# Reading a binding site on TusC, one substitution at a time

The target is the sulfurtransferase complex subunit TusC from Buchnera aphidicola, and the binder is an 87-residue miniprotein. The site poses a mixed chemical problem. Its middle is greasy, with the target's Ile17, Phe24, Phe117 and Phe119 close together, while charged residues such as Lys2, Asp20 and Asp114 lie around it. The target also offers a strand, near residues 114 to 119, whose backbone can pair with a strand of the binder. A good partner has to satisfy all three features at once.

The structures and outcomes here are computed, not measured: each substitution's effect is inferred from how a structure prediction model rates the interface. Whether any of these designs really binds is unknown.

Target sequence: MKKIAVIFSNTPYGNYIGLDGLKFALSASCYLKKISFFFINDGVFYIINNKNKNLIVSHSFYSYFKLLKLYNINNFYLCYDSLLKRGLHNHVDFVIKVNICSFLNIRYQINKFDIIFNF

Starting binder sequence: PLTLGQLALRTMIALDKAKSAEEARDVSERYAERFLREGQIKRFTVRNAPDDPDTVIVNLFKSPTDSAEMFVRLSKGRITKANPQRN

The two are predicted to dock like this:
């Protein structure tokens, strides 16, 4: 049985690739229970909770993440170095519980996986 | 028409059973060729990673900017040194 890593490294705004990735993840979680999610670079914007509430896009991603939790998917990793580079490292609220890790630790974790999807 | 995510899912389910890079390439090519015939994609590539022949890289393209990439690592699950060297 193979372990699946799904990486979000590109912005959720201005394209549909990330939404396709979330739909894929929901479908895959029905078949495979060894799936983990990694948010690096601009992908960190998927997990940031924007409390200013003018973002319909944020509501769509929030709903998908809640569904993943219902499917018992709890392995979410967020790159601290990517947050720091974007000025998001302090007092940032997340839409779901995440494991905040260095970029090197994330690379180490990803190397344990057999199939890697990059969105 | 199917989304790239749905095409990736179909491929992934078949790849879960692959036991070698050769088998993974054969599976990936068969699925991608079918997707091409069905008009689901415009182009695909399947290749071995340059530095790791046990890793297969699959790209499916609906357009030059609308694509999915998948890395399939067929190594025996051993994490070789965690690749700690970086230049």
């Amino acid at each position: 049985m193979k372990k699946i890593a799904v990486i979000f490294s590109n912005t959720p705004y201005g394209n549909y690739i990330g939404l396709d990735g979330l739909k894929f993840a929901l479908s895959a979680s029905c078949y495979l229970k060894k799936i983990s999610f990694f948010f690096i670079n601009d992908g960190v914007f998927y997990i940031i909770n924007n409390k200013n509430k003018n973002l319909i896009v944020s509501h769509s991603f929030y709903s998908y993440f809640k569904l993943l939790k219902l499917y018992n998917i709890n392995n979410f990793y967020l790159c601290y170095d990517s947050l720091l580079k974007r000025g998001l490292h302090n007092h940032v609220d997340f839409v779901i519980k995440v494991n905040i890790c260095s970029f090197l630790n994330i690379r180490y974790q990803i190397n344990k996986f057999d199939i890697i999807f990059n969105f | 028409p199917l989304t790239l995510g749905q095409l990736a899912l179909r491929t992934m389910i078949a790849l879960d059973k692959a036991k070698s890079a050769e088998e993974a390439r054969d599976v990936s090519e068969r699925y991608a060729e079918r997707f091409l015939r069905e008009g689901q994609i415009k182009r695909f590539t399947v290749r071995n990673a340059p530095d790791d022949p046990d890793t297969v890289i699959v790209n499916l393209f609906k357009s030059p900017t609308d694509s999915a990439e998948m890395f399939v690592r067929l190594s025996k699950g051993r994490i070789t040194k965690a690749n700690p060297q970086r230049n």

The starting design lays helix 1 over the greasy patch and pairs its strand 3 with the target's strand. It is the first incumbent, and each step alters the best design so far.

## 1. Ala8 to Ile with Leu9 to Phe

Q: Both residues sit on the binder's helix 1. How would you summarise the predicted effect of Ala8 to Ile plus Leu9 to Phe?

A: Reduced binding is predicted, so the incumbent stays. Before the change, the binder's Ala8 touches the target's Phe24 and Phe117, and Leu9 rests against Phe24, Ser27 and Ala28. The variant has no reliably placed interface, so its new contacts can't be read. Both substitutions add bulk, which may crowd the helix, but the pair doesn't show which one matters.

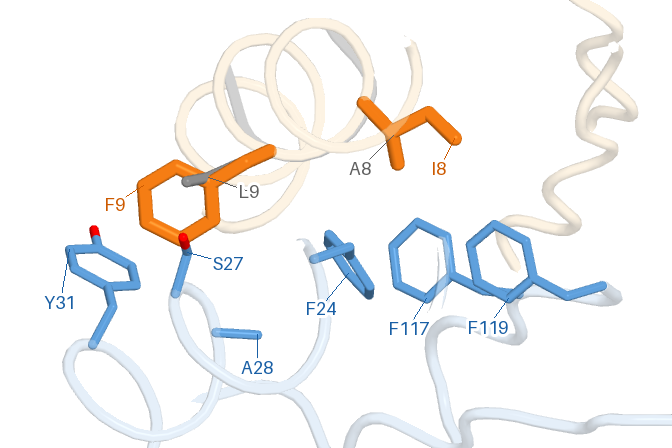
Ala8 to Ile and Leu9 to Phe near the target's Phe24, Ser27, Ala28, Tyr31, Phe117 and Phe119, with the old side chains gray, the new ones orange and the target's residues blue. These views use one predicted model apiece and draw its polar contacts as dashes; the description keeps to bonds found in a majority of the models.

## 2. Leu9 to Gln

Q: Now Leu9 changes alone, to a polar residue. Better, worse or a tie?

A: Worse, by prediction, and the incumbent is kept. Leu9 of the binder has been lying against the target's Phe24, Ser27 and Ala28. With Gln there, the model no longer settles on a dependable placement. A likely reason is that a polar side chain suits this largely greasy contact poorly.

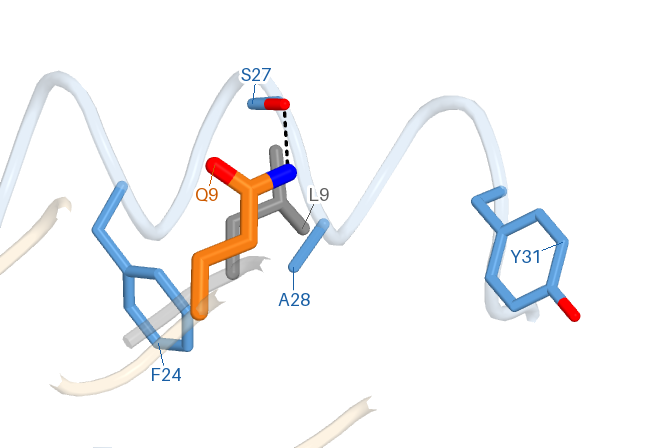
Leu9 to Gln beside the target's Phe24, Ser27, Ala28 and Tyr31.

## 3. Ala8 to Leu

Q: Position 8 returns, this time by itself. How does Ala8 to Leu compare with the incumbent in predicted affinity?

A: It is predicted to outperform the incumbent, and it becomes the new one. The binder's Leu8 touches the target's Phe117, though the earlier contact with Phe24 is gone. Elsewhere, Thr3 reaches Asp20, Met12 reaches Ile115 and Ala68 reaches Phe119, while Asp16 loses its hydrogen bonds to Lys2. The larger greasy side chain probably suits a neighbourhood of phenylalanines better than Ala does.

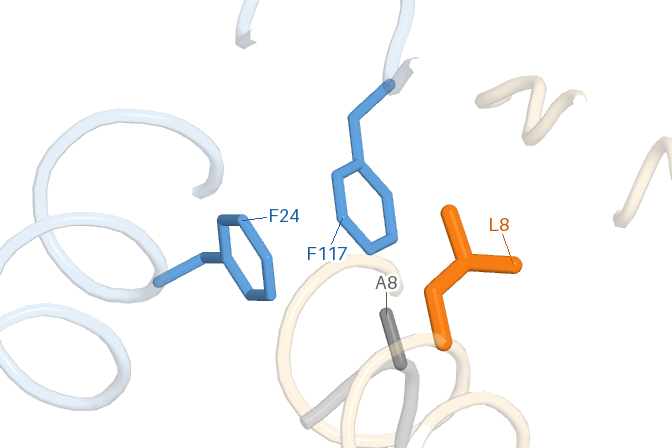
Ala8 to Leu beside the target's Phe24 and Phe117.

## 4. Lys76 to Gly

Q: Lys76 lies in a binder loop, near the target's Asp114. What is the predicted outcome of removing its side chain?

A: Unchanged binding, as modelled, so the incumbent stays. The salt bridge between the binder's Lys76 and the target's Asp114 disappears, and Arg73 drops a hydrogen bond to the backbone of Ile110. The backbone of Gln85 gains one to the target's Asn41. The salt bridge seems to contribute little here, perhaps because it lies in a loop at the rim.

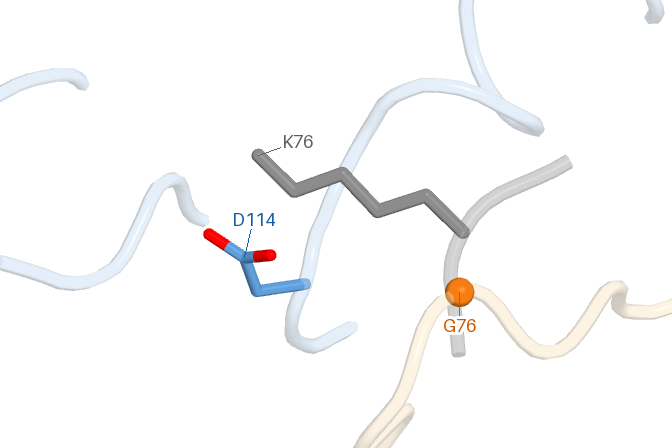
Lys76 to Gly near the target's Asp114.

## 5. Arg73 to Thr

Q: Arg73 sits on the binder's strand 3. Does Arg73 to Thr make this a weaker predicted binder?

A: Yes, weaker is the prediction, and the incumbent holds. Arg73's side chain hydrogen-bonds to the backbone of the target's Ile110, Asn111 and Phe113 and lies against Asn111 and Asp114. Its own backbone also pairs with Asp114. The Thr variant gives no trustworthy interface to compare. Thr is much shorter, so it probably can't span the same set of partners.

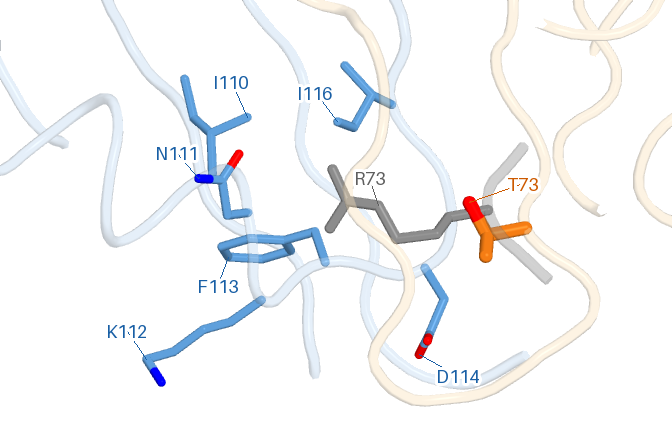
Arg73 to Thr near the target's Ile110, Asn111, Lys112, Phe113, Asp114 and Ile116.

## 6. Ile13 to Ala

Q: Ile13, on helix 1, faces the target's Tyr31. In which direction does trimming it to Ala shift the predicted affinity?

A: Neither direction; affinity is expected to stay about the same, and the incumbent remains. The binder's Ile13 touches only Tyr31, and Ala13 makes no lasting contact with the target. Losing this single greasy contact appears affordable.

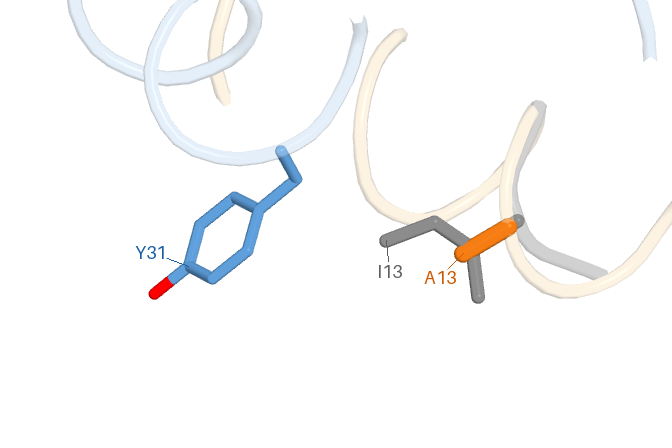
Ile13 to Ala beside the target's Tyr31.

## 7. Arg73 to Asn with Ile79 to Val

Q: Arg73 changes again, together with Ile79 in a nearby loop. What is the predicted consequence for binding?

A: Greatly reduced binding is predicted, and the incumbent stays. Arg73 starts with the same rich set of bonds to the target's 110 to 114 stretch, whereas Ile79 only grazes Asn111 and Ile116. The variant's interface isn't placed with confidence. Asn, like Thr, is too short to replace Arg's reach, which may explain the drop, though the Ile79 change can't be excluded.

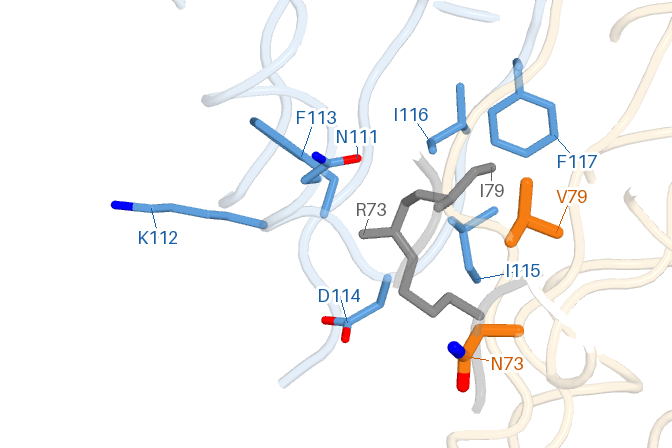
Arg73 to Asn and Ile79 to Val, laid onto the earlier design's pose, near the target's Asn111, Lys112, Phe113, Asp114, Ile115, Ile116 and Phe117.

## 8. Thr80 to Glu

Q: Thr80 is a loop residue at the edge of the interface. Does a negative charge there rate better, worse or a tie?

A: A tie, by prediction, so nothing is carried forward. The binder's Thr80 has only a glancing contact with the target's Arg107, and Glu80 has an equally light one with Asn111. The salt bridge from Lys76 to Asp114 is lost as well. With so little contact at position 80 either way, a small effect is unsurprising.

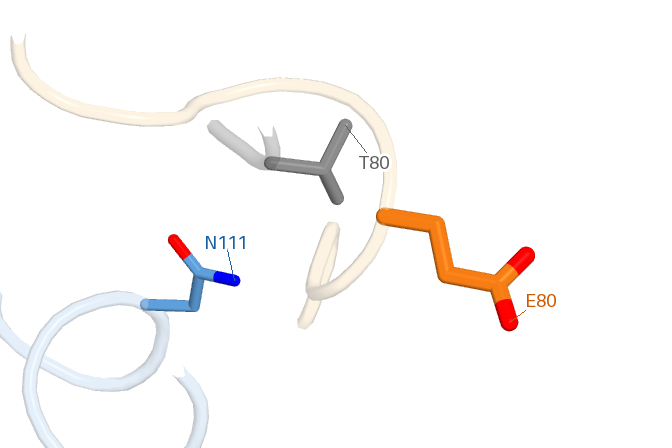
Thr80 to Glu near the target's Asn111.

## 9. Asp66 to Ala with Ser67 to Arg

Q: These neighbours sit on strand 3. How does the double substitution compare with the incumbent in predicted affinity?

A: It is predicted to outperform the incumbent by a wide margin, and it takes over. In the old pose both residues only brush the target's Ile17. Afterwards Ala66 lightly meets Asn15, and Arg67 lightly meets Ile17, Asn118 and Phe119. The whole pose shifts: Leu4 now reaches Asp20, and Leu8 touches Phe24 and Phe119 instead of Phe117. Replacing a negative charge with a neutral residue near the target's acidic Asp20 may help, but the two changes aren't separated.

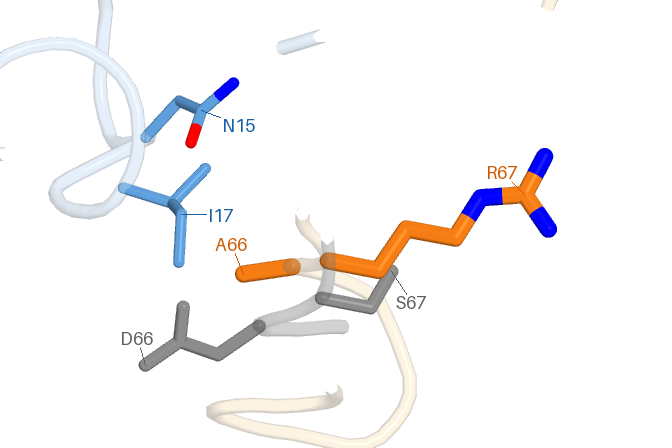
Asp66 to Ala and Ser67 to Arg near the target's Asn15 and Ile17.

## 10. Leu8 to Arg with Ala18 to Glu

Q: A positive charge goes into helix 1 and a negative one into the loop at position 18. What is the predicted binding outcome?

A: Severely impaired binding is predicted, so the incumbent stays. Arg8 still touches the target's Phe24, Phe117 and Phe119, and Glu18 keeps the backbone hydrogen bond to Lys2 that Ala18 makes. The pose moves, however, costing Leu4's contact with Asp20 and Lys62's with Ile17. A charge among phenylalanines is a plausible culprit, though Glu18 may share the blame.

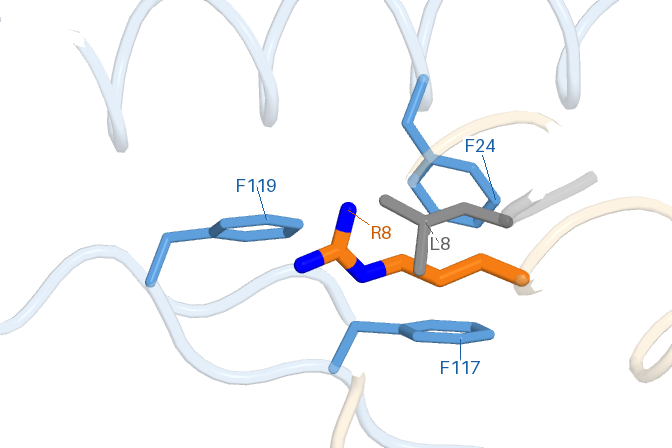
Leu8 to Arg near the target's Phe24, Phe117 and Phe119.

## 11. Leu8 to Met with Lys62 to Glu

Q: Lys62, on strand 2, faces the target's Asp20. Does this pair make the design a weaker predicted binder?

A: Yes, much weaker, the model suggests, and the incumbent is retained. Met8 keeps greasy contact with the target's Phe24 and Phe119 and adds Phe117. At position 62, a salt bridge with Asp20 becomes two negative charges side by side. That repulsion is the likelier reason, although the two substitutions were made together.

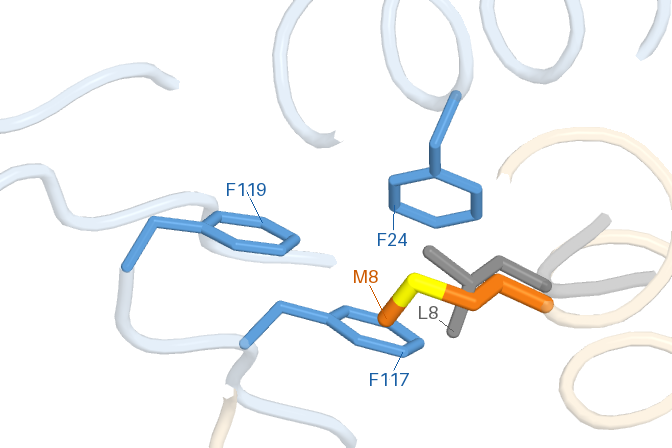
Leu8 to Met near the target's Phe24, Phe117 and Phe119.

## 12. Leu8 to Ile with Arg73 to Lys

Q: Both substitutions are conservative in character. Which way does the predicted affinity move?

A: Downward; affinity likely drops, and the incumbent stays. Ile8 touches all three of the target's phenylalanines. Lys73 keeps its charge and its backbone pairing with Asp114, but its side chain bonds only to the backbone of Asn111, where Arg73 also reaches Ile110 and Phe113. Those lost bonds may account for the fall, though Ile8 could contribute.

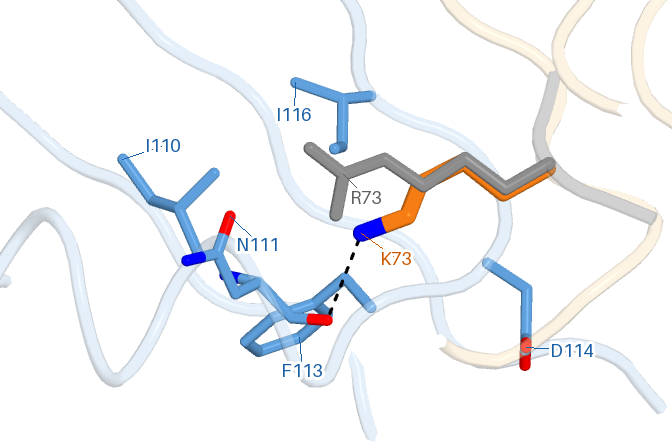
Arg73 to Lys near the target's Ile110, Asn111, Phe113, Asp114 and Ile116.

## 13. Arg73 to Phe with Ile79 to Val

Q: Arg73 now gives way to an aromatic residue, again alongside Ile79 to Val. What is the predicted consequence?

A: Essentially unaltered binding is predicted, so the incumbent remains. Phe73 gives up the side-chain hydrogen bonds, but its backbone still pairs with the target's Asp114 and its ring gains contact with Ile116. Val79 grazes Asn111 just as Ile79 does. A large greasy side chain may offset the lost bonds by using Ile116.

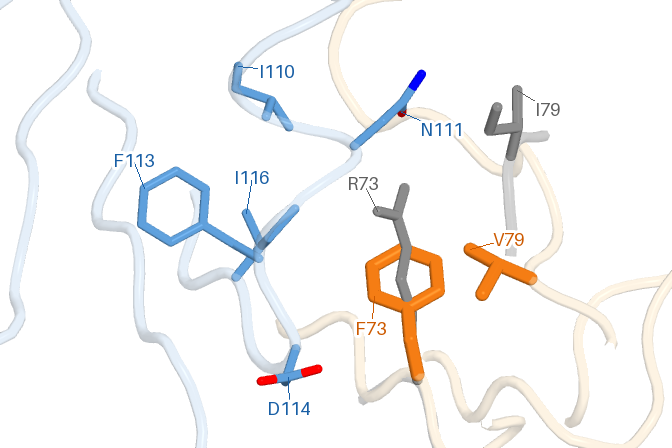
Arg73 to Phe and Ile79 to Val near the target's Ile110, Asn111, Phe113, Asp114 and Ile116.

## 14. Ala68 to Val

Q: Ala68 is on strand 3, facing the target's Ile17 and Phe119. Better, worse or a tie?

A: Better, by prediction, and this is the new incumbent. Val68 touches the same two target residues as Ala68. In addition, Leu8 regains Phe117 and Ala66 settles against Ile17. A slightly larger greasy side chain probably fills this greasy spot better.

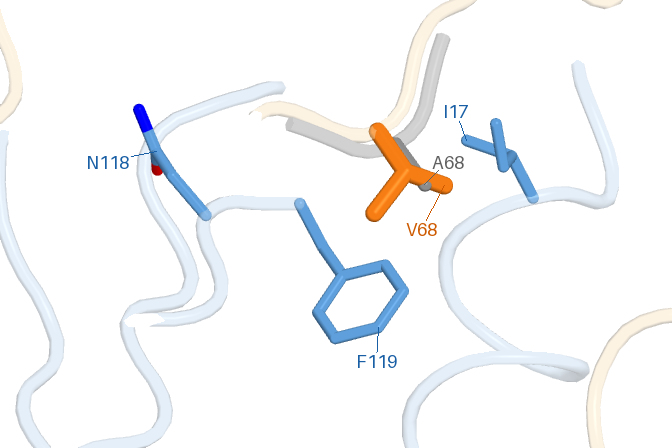
Ala68 to Val near the target's Ile17, Asn118 and Phe119.

## 15. Glu69 to Asp

Q: Glu69, also on strand 3, meets the target's Asn118. How does the shorter acid compare with the incumbent?

A: It is predicted to match the incumbent closely, and the incumbent stays. Asp69 keeps both the backbone pairing and the side-chain hydrogen bond to Asn118. The same charge with the same contacts plausibly gives the same result.

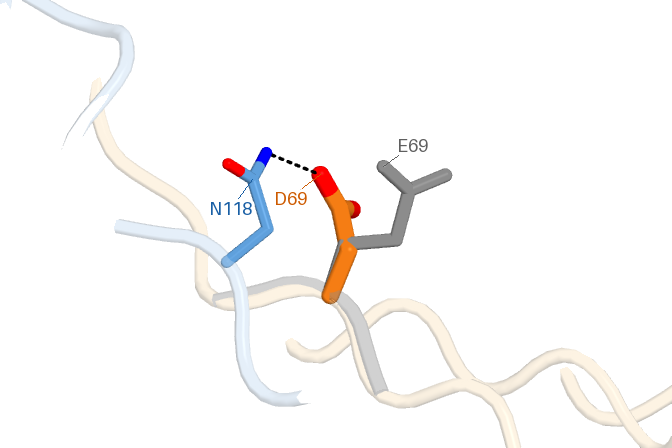
Glu69 to Asp beside the target's Asn118.

## 16. Met12 to Leu

Q: Met12 is at the centre of helix 1's greasy face. What is the predicted outcome of Met12 to Leu?

A: Unchanged binding is predicted, and the incumbent is kept. Leu12 still touches the target's Ile4, Phe24, Leu32 and Phe117, trading Ala28 for Ile115. One greasy side chain of similar size seems to serve as well as the other.

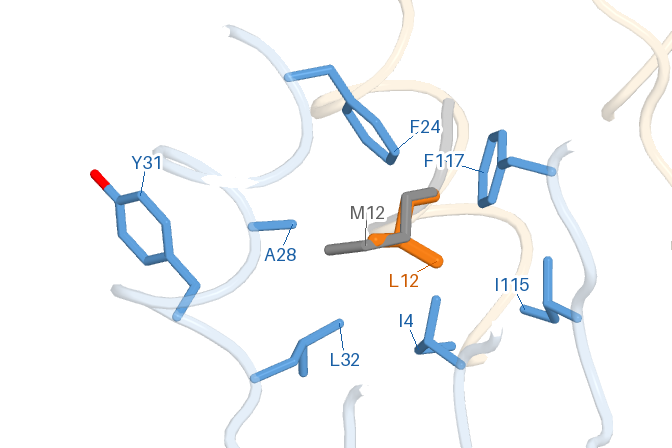
Met12 to Leu near the target's Ile4, Phe24, Ala28, Tyr31, Leu32, Ile115 and Phe117.

## The overall best design

The best design is the one from step 14. It carries Ala8 to Leu, Asp66 to Ala, Ser67 to Arg and Ala68 to Val, and is predicted to bind far better than the start.

Final binder sequence: PLTLGQLLLRTMIALDKAKSAEEARDVSERYAERFLREGQIKRFTVRNAPDDPDTVIVNLFKSPTARVEMFVRLSKGRITKANPQRN

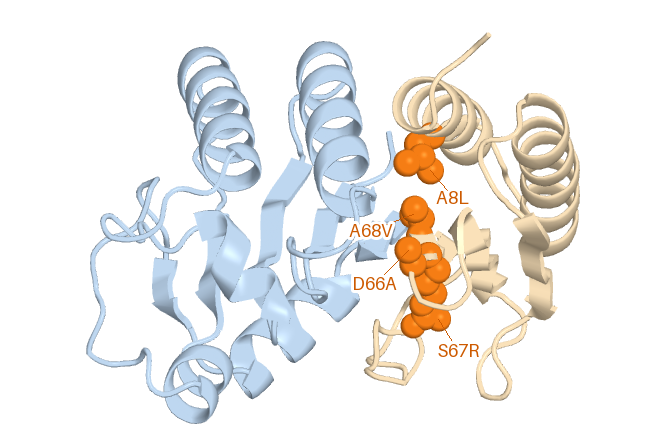
The whole final complex, with the target pale blue, the binder pale orange and the side chains that differ from the start shown as orange spheres.

## What this target wants from a binder

The predictions favor a greasy helix face against the target's Phe24, Phe117 and Phe119. Leu at position 8 is the best choice tried; Ile, Met and Arg there all came with losses, but always beside a second substitution. Position 9 favors Leu over Gln, and position 12 accepts Met or Leu. Position 13 can be trimmed to Ala at little predicted cost.

On strand 3, a small greasy residue suits position 68, with Val preferred to Ala. Near the target's Asp20, the predictions favor keeping Lys62 and avoiding added negative charge, though the evidence at positions 62 and 66 comes from paired changes. Position 69 works with either acid.

Position 73 needs reach. Arg serves well, Phe is tolerated alongside Val79, and the short Thr and Asn fare badly, Asn in a pair. Lys also falls short, though only in combination. The rim positions 76 and 80 matter little in these predictions, so effort is better spent on the greasy centre and the strand beside it.